# Redesigning a minibinder for a DUF3846 protein

The target is a DUF3846 domain-containing protein from Bifidobacterium sp. SO1.

Target sequence: MTKATTIGSTEDRIRVIVVRPGRHPEIRHIENTLASLQHEVGGYIEMIRIAPGIDIICNEEGKINGSIPNRGLIVDGEIAEVVYGTFLIVSKDTDKGVYRSFGAGEANRWLKEYWQPEMFAMLHGRLIAIPITETPA

Starting binder: MLDRRARLADIAQIRFFLANIDAYVEFGLKHSDALFDDGDAEEQERYIRERVERLARKAERRLARLER

Co-folded model of the target and the binder:
Amino acid sequence: MTKATTIGSTEDRIRVIVVRPGRHPEIRHIENTLASLQHEVGGYIEMIRIAPGIDIICNEEGKINGSIPNRGLIVDGEIAEVVYGTFLIVSKDTDKGVYRSFGAGEANRWLKEYWQPEMFAMLHGRLIAIPITETPA
Amino acid sequence: MLDRRARLADIAQIRFFLANIDAYVEFGLKHSDALFDDGDAEEQERYIRERVERLARKAERRLARLER
Repeated sequence: MTKATTIGSTEDRIRVIVVRPGRHPEIRHIENTLASLQHEVGGYIEMIRIAPGIDIICNEEGKINGSIPNRGLIVDGEIAEVVYGTFLIVSKDTDKGVYRSFGAGEANRWLKEYWQPEMFAMLHGRLIAIPITETPA
Repeated sequence: MLDRRARLADIAQIRFFLANIDAYVEFGLKHSDALFDDGDAEEQERYIRERVERLARKAERRLARLER
């Protein structure tokens, strides 16, 4: 039985990966609360499972709220979705259904996977990812 | 000129979303497991589809404002 994710109390802080448009991903230590997650992505959240125990958290309205397209989301070796605006990559304890800090070495895979900043152009009604040099803050 | 370019980009983003609703429902059903864990596929599809349709209605309202 798959356990639904519970976003919990303000007592815990967790290490997550933050991916800002045009920037390399970085590890940040944030409160493990709904309010903190919403603050990081700028609104109500959407959770996307990209691997066992790994979720992307992004703004649920990012496709329509004027957010900049950020990264192509890779599933099974293909871009399956474009994530808009700042998003988080978070480790999840699937037995307890809660987010937790990345373990030692676990974060490196995801830092590498999303290392390359991208911009997007509309070509013939499709979004095309173009690798770019990291933009200044 | 920058404001105009940003407005046109927002319009294009919203139109792209609206043109691809079925693909977003399909993606959500495959990857939005935080919503369901009990195996009622019909109810899960209805829930995901309703959520995407609510976002589509918000998108249409925003598009109307941008195109005035």

Every structure here, and every gain or loss in binding, is computed rather than measured.

## 1. Positions 17 and 51

What do the binder replacements phenylalanine 17 to leucine and arginine 51 to leucine do to predicted binding? They weaken it. In the starting design, our incumbent, Phe17 on the first helix rests against the target's Lys63 and Ile64, while Arg51 on the second grazes the target's Glu46. The candidate cannot be placed reliably, so its contacts are unknown.

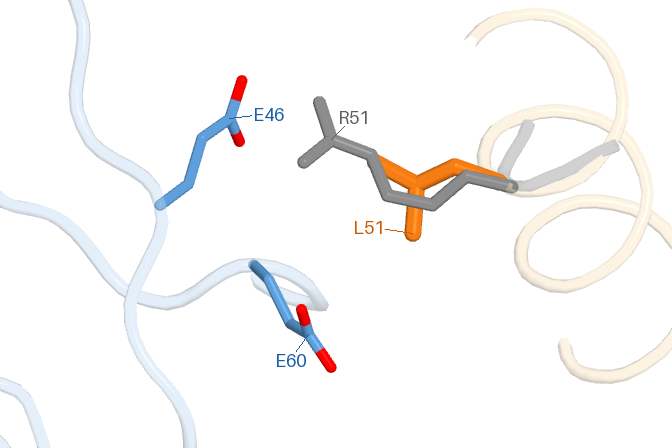
Arginine 51 to leucine, overlaid on the earlier pose near Glu46 and Glu60, with the old side chain gray, the new orange and target residues blue. Each close-up shows one of several predicted models, with close polar atoms joined by dashes; the description keeps to bonds found in a majority of the models.

## 2. Positions 13, 17 and 24

Do glutamine 13 to tryptophan, phenylalanine 17 to aspartate and tyrosine 24 to histidine disrupt the modelled association? Yes, and no dependable pose emerges. All three original side chains touch the target's Lys63. Gln13 also hydrogen-bonds to the target backbone at Gly62, Gly66 and Ser67, a network tryptophan probably cannot reproduce.

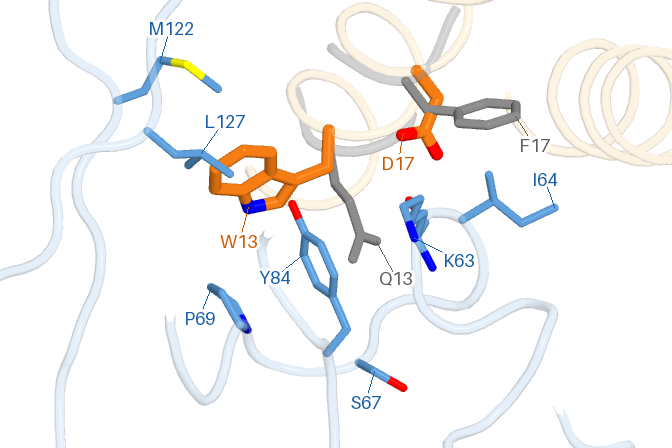
Glutamine 13 to tryptophan and phenylalanine 17 to aspartate, overlaid on the earlier pose near the target's Lys63, Ile64 and Tyr84.

## 3. Positions 16 and 37

After phenylalanine 16 to asparagine and aspartate 37 to glutamate, does predicted binding fall? It does, leaving the placement uncertain. Asp37, in the binder's loop, touches the target's Thr2. Phe16 lies against the target's Met122 and Leu127, a greasy patch that small, polar asparagine would presumably cover poorly.

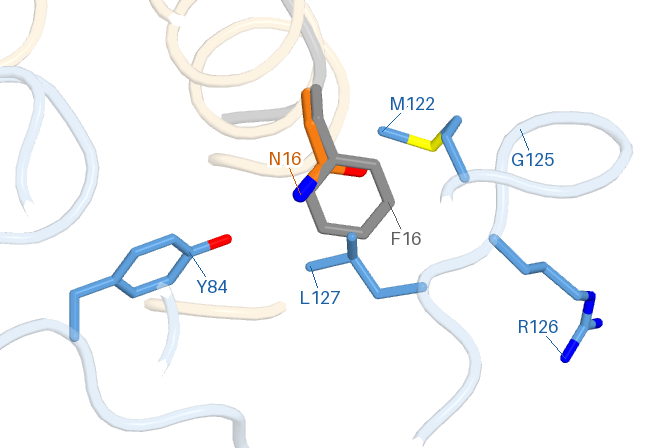
Phenylalanine 16 to asparagine, overlaid on the earlier pose near the target's Met122 and Leu127.

## 4. Positions 31 and 40

Would you expect histidine 31 to tyrosine and aspartate 40 to serine to strengthen, weaken or preserve binding? By this estimate they strengthen it greatly, giving a new incumbent.

At the end of the first helix, Tyr31 keeps histidine's backbone hydrogen bond with the target's Arg49 and its contact with Val75. Neither residue at loop position 40 holds a steady contact. The binder's Asp33 newly meets the target's Met47 and Asp55, but these modest differences hardly explain the gain.

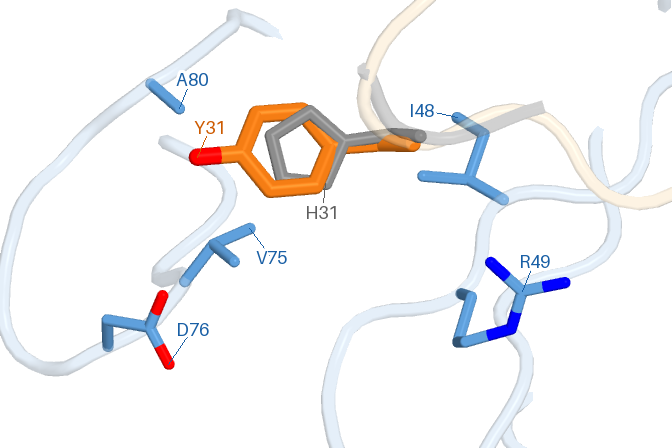
Histidine 31 to tyrosine beside the target's Arg49, Val75 and Asp76.

## 5. Positions 33, 35 and 56

Could aspartate 33 to valine, leucine 35 to methionine and alanine 56 to arginine cost the binder some grip? No, the predicted grip tightens, and all three carry forward.

Asp33 formed salt bridges with the target's Arg49 and Lys92, but sat near its like-charged Asp55. Val33 keeps a backbone bond with the target's Met47 and nestles against Met47, Ile48 and Arg49. Relief from repulsion may outweigh the lost bridges. Met35 retains the target's Met47 while exchanging Ile7 for Leu34 and Ile45. Position 56 stays uninvolved.

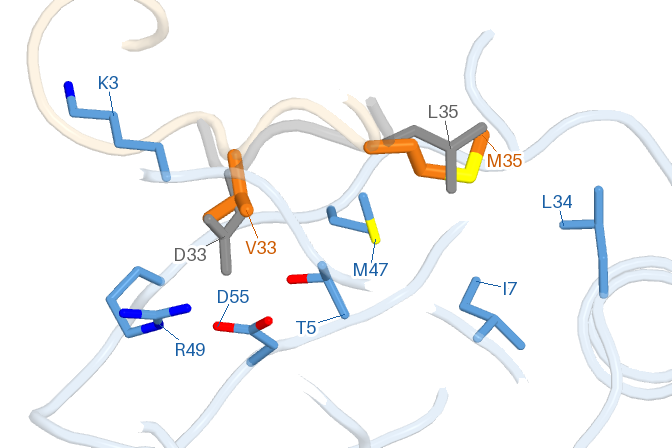
Aspartate 33 to valine and leucine 35 to methionine around the target's Leu34, Met47, Arg49 and Asp55.

## 6. Positions 27, 33 and 62

In which direction do phenylalanine 27 to alanine, valine 33 to tryptophan and arginine 62 to tyrosine push predicted binding? Sharply downward, and the binder shifts.

Phe27 covered the target's Ile48, Leu73, Ala80 and Glu81, whereas alanine scarcely reaches Ala80. Tyr62 trades arginine's bond to the target's Ile64 backbone for one to Glu61. Trp33 finds no steady partner, and the backbone bonds to the target's Met47 and Arg49 both disappear.

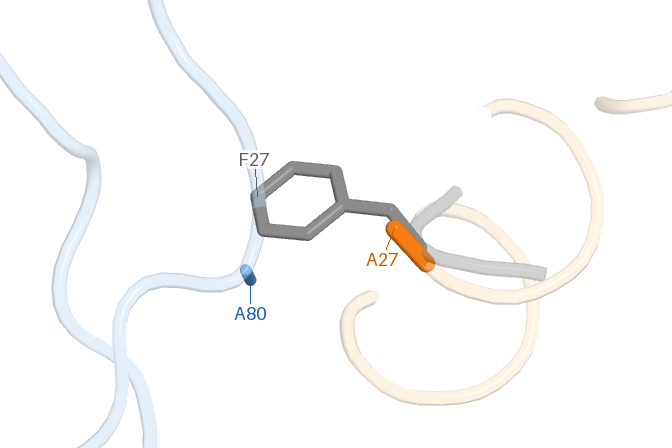
Phenylalanine 27 to alanine near the target's Ala80, with the old binder overlaid on the new pose.

## 7. Positions 13, 55 and 62

What follows from glutamine 13 to isoleucine, leucine 55 to aspartate and arginine 62 to phenylalanine? Predicted binding becomes much weaker, with no trustworthy pose. Isoleucine and phenylalanine side chains cannot donate the hydrogen bonds that Gln13 and Arg62 offered the target's backbone. Leu55 rested on the target's Glu61 and Ile64, where aspartate might meet repulsion.

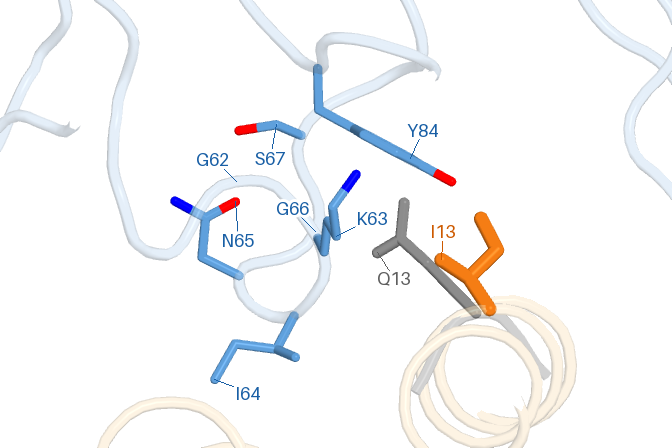
Glutamine 13 to isoleucine, overlaid on the earlier pose beside the target's Gly62 to Ser67 and Tyr84.

## 8. Positions 37 and 39

Do aspartate 37 to proline and glycine 39 to valine disrupt association? Yes, severely in the prediction, which settles on no clear pose. Asp37 touched only the target's Ala4 and Gly39 had no lasting partner, so contacts explain little. Both replacements restrict the backbone and might distort the binder's loop.

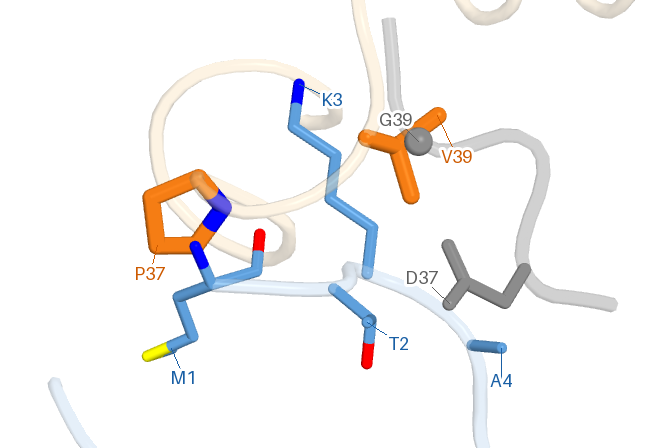
Aspartate 37 to proline and glycine 39 to valine, overlaid on the earlier pose near the target's Met1 to Ala4.

## 9. Positions 34 and 44

With alanine 34 to glutamate and glutamine 44 to tyrosine, does computed binding go down? Yes, a long way. Glu34 loses alanine's faint contacts, while Tyr44, on the second helix, reaches the target's Arg49 and bonds to its backbone, unlike glutamine. But the binder moves, and Tyr31 and Val33 lose their backbone bonds to the target's strand. A new contact may cost more than it brings.

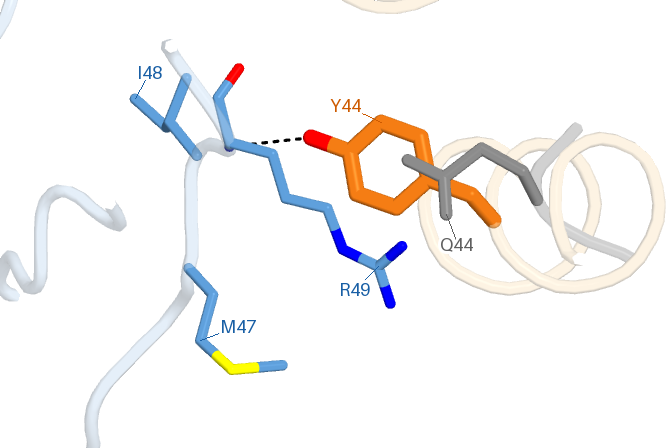
Glutamine 44 to tyrosine beside the target's Met47, Ile48 and Arg49, with the old binder overlaid on the new pose.

## 10. Positions 37, 38 and 51

What is your estimate for aspartate 37 to proline, aspartate 38 to serine and arginine 51 to histidine? Predicted binding weakens greatly. Pro37 still meets the target's Ala4, which Ser38 now brushes. His51 rests on the target's Glu60, giving up arginine's salt bridge with Glu46, and Phe27 loses the target's Leu73. The missing charge pair is one plausible cause.

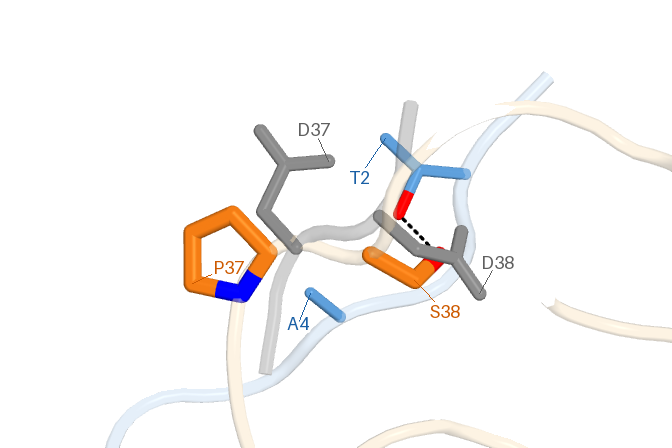
Aspartate 37 to proline and aspartate 38 to serine near the target's Thr2 and Ala4.

## 11. Positions 16, 17 and 55

Could phenylalanine 16 to tryptophan, phenylalanine 17 to leucine and leucine 55 to isoleucine loosen the modelled grip? Yes, drastically, and the pose becomes doubtful. All three remain hydrophobic, so shape may matter against the target's Met122 and Leu127, where Phe16 sat, and around its Ile64, which Phe17 and Leu55 shared.

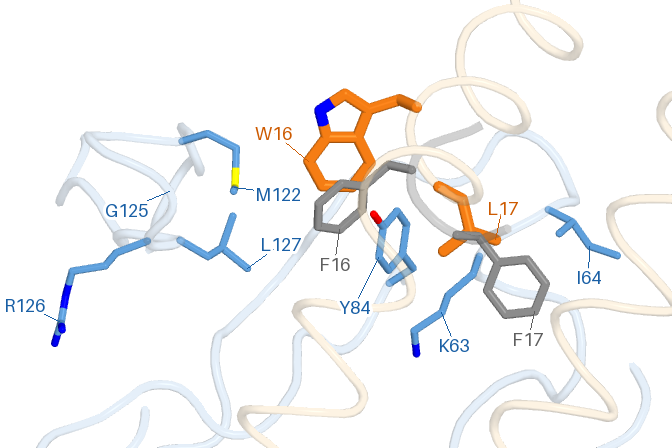
Phenylalanine 16 to tryptophan and phenylalanine 17 to leucine near the target's Lys63, Ile64, Met122 and Leu127.

## 12. Positions 33, 55 and 58

Which way do valine 33 to isoleucine, leucine 55 to histidine and lysine 58 to isoleucine move expected binding? Steeply down, without a credible pose. Leu55 and Lys58 both lay against the target's Glu61 and Ile64, and isoleucine cannot supply lysine's salt bridge to Glu61. Whether Ile33 fits against the target's strand remains unknown.

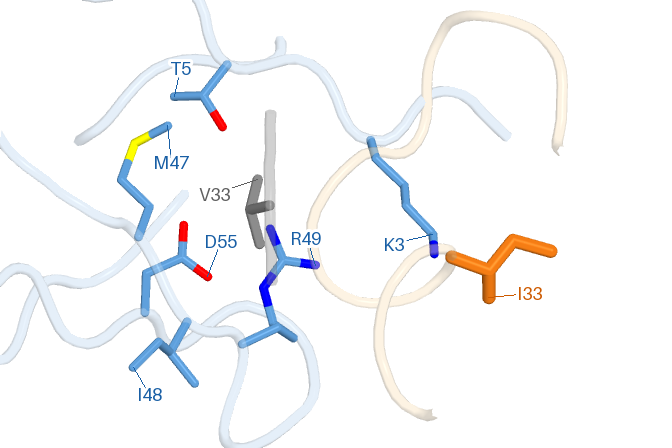
Valine 33 to isoleucine, overlaid on the earlier pose near the target's Met47, Ile48 and Arg49.

## 13. Positions 31 and 51

What consequence do tyrosine 31 to histidine and arginine 51 to methionine have? Predicted binding is far weaker and the placement unresolved. In the incumbent, Tyr31 also hydrogen-bonds to the target's Asp76, which shorter histidine may not reach. Uncharged methionine cannot form a salt bridge with the target's Glu46.

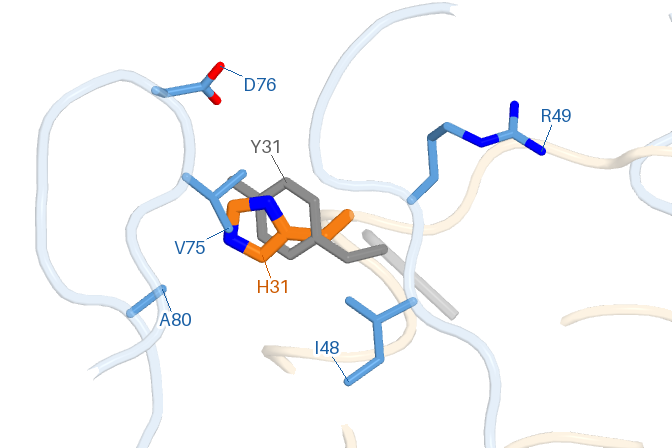
Tyrosine 31 to histidine, overlaid on the earlier pose near the target's Arg49, Val75 and Asp76.

## 14. Positions 10, 34 and 39

Do aspartate 10 to leucine, alanine 34 to proline and glycine 39 to valine disrupt association? No, they are predicted to promote it, and this candidate becomes the incumbent.

Asp10 skimmed the target's Gly66, and Leu10 skims Ile64 and Asn65 too. Pro34 only brushes the target's Met47, and Val39 has no steady partner. Such light contacts explain little, though a stiffer loop might help. Valine 39 also appeared in candidate 8, so it is evidently tolerable in some company.

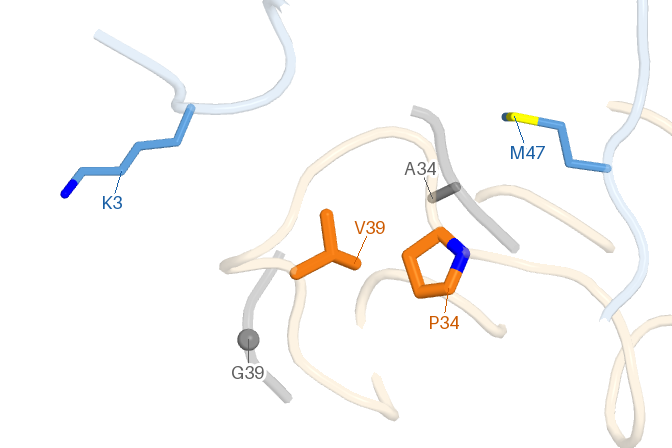
Alanine 34 to proline and glycine 39 to valine, with the target's Lys3 and Met47.

## 15. Positions 13, 35 and 62

After glutamine 13 to aspartate, methionine 35 to alanine and arginine 62 to tyrosine, does predicted binding drop? It does. Asp13, shorter and normally unable to donate hydrogen bonds, loses glutamine's bonds to the target's loop. Ala35 loses methionine's light contacts. Tyr62 leans on the target's Ile64 but lacks arginine's bond to that backbone and its salt bridge with Glu61.

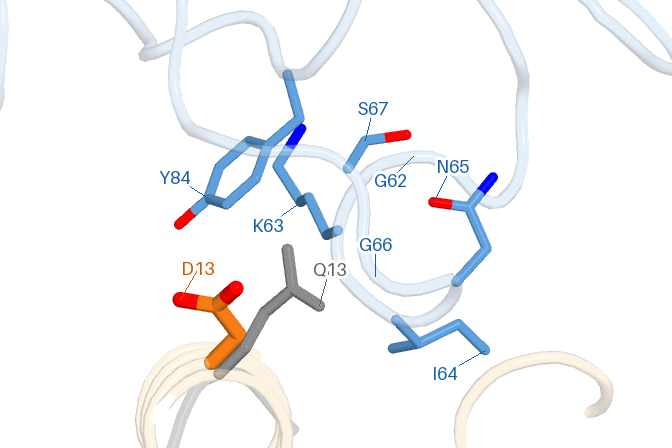
Glutamine 13 to aspartate beside the target's Gly62 to Ser67 and Tyr84.

## 16. Positions 10, 51 and 55

Should leucine 10 to serine, arginine 51 to asparagine and leucine 55 to tyrosine strengthen, weaken or preserve binding? The estimate is a large weakening, with no convincing pose. Leu10 had only glancing contacts. Asparagine lacks the charge to pair with the target's Glu46, and tyrosine may crowd its Glu61, where Leu55 rested.

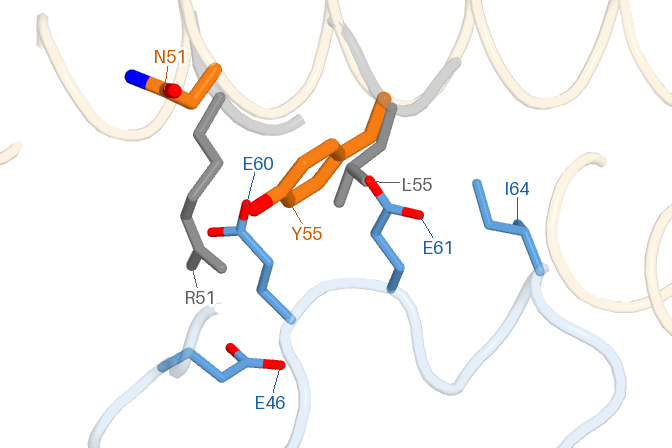
Leucine 55 to tyrosine and arginine 51 to asparagine, overlaid on the earlier pose near the target's Glu46, Glu60 and Glu61.

## 17. Positions 31 and 58

Might tyrosine 31 to isoleucine and lysine 58 to glutamate cost some grip? Yes, much of the predicted grip goes. Ile31 leaves the target's Val75 for Ile48 and Arg49, and both backbone bonds to that strand vanish. Glu58 turns a salt bridge with the target's Glu61 into a meeting of like charges. Added contacts from the binder's Leu10 and Gln13 apparently cannot compensate.

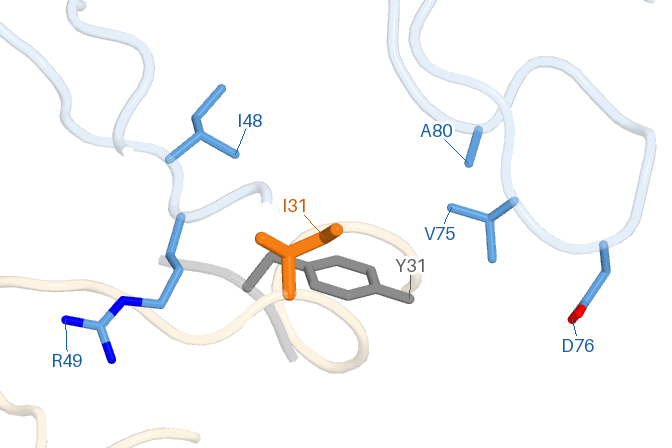
Tyrosine 31 to isoleucine among the target's Ile48, Arg49 and Val75.

## 18. Positions 16 and 44

Where do phenylalanine 16 to tyrosine and glutamine 44 to asparagine push predicted binding? Upward, and both are kept.

Tyr16 preserves the packing on the target's Met122 and Leu127, adds Arg126, and hydrogen-bonds to the Leu127 backbone. Position 44 still has no steady partner. Elsewhere, Ser32 bonds to the target's Met47 backbone and Arg54 pairs with the target's Glu60. Tyrosine's added hydroxyl is an attractive explanation, but it is not tested alone.

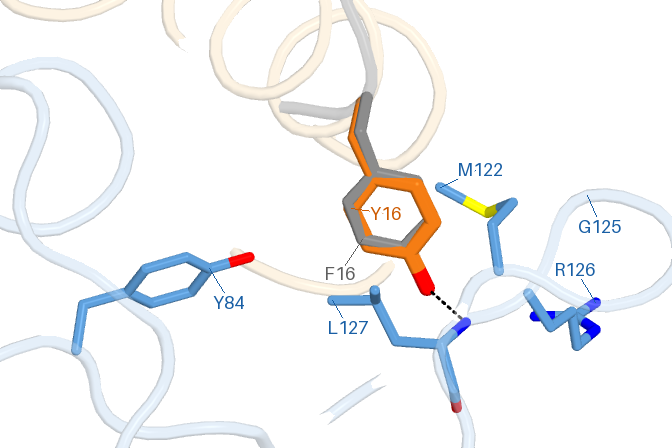
Phenylalanine 16 to tyrosine against the target's Met122, Arg126 and Leu127.

## What the target wants

Candidate 18 is the best overall, predicted to bind far better than the start, with a confidently modelled interface.

Its sequence: MLDRRARLALIAQIRYFLANIDAYVEFGLKYSVPMFDDVSAEENERYIRERVERLRRKAERRLARLER

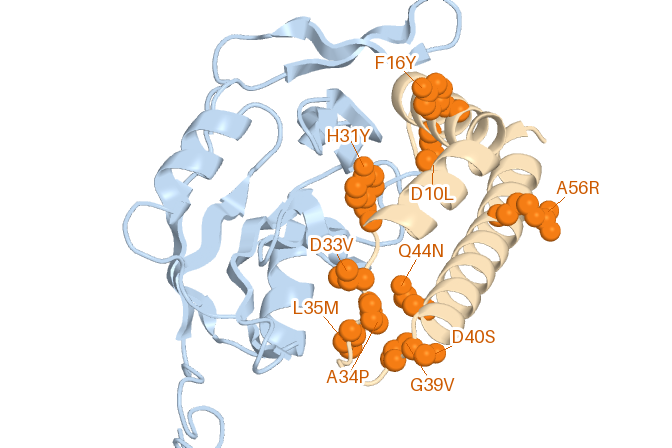
The final complex, with the target pale blue, the binder pale orange and side chains that differ from the start as orange spheres.

Because replacements always come in groups, preferences at single positions are inferences. On the binder's first helix, the predictions favor glutamine at 13, bonding to the backbone of the target's loop at Gly62, Gly66 and Ser67. They favor aromatic rings along the same helix: Tyr16 on the target's Met122 and Leu127, Phe17 on Lys63 and Ile64, Tyr24 bonding to Glu46, Phe27 over Ile48 and Leu73, and Tyr31 by Val75 and Asp76.

Binder positions 31 to 33 should keep their bonds to the target's backbone at Met47 and Arg49, with compact valine at 33 and methionine nearby at 35. On the second helix, positively charged Arg51, Arg54 and Lys58 complement the target's Glu46, Glu60 and Glu61, while Leu55 rests on Glu61 and Arg62 bonds to the Ile64 backbone.

The predictions argue against removing those positive charges, facing the target's acids with more acids, shrinking the aromatic side chains, placing proline at 37, or adding bulk that may pull the binder off the target's strand.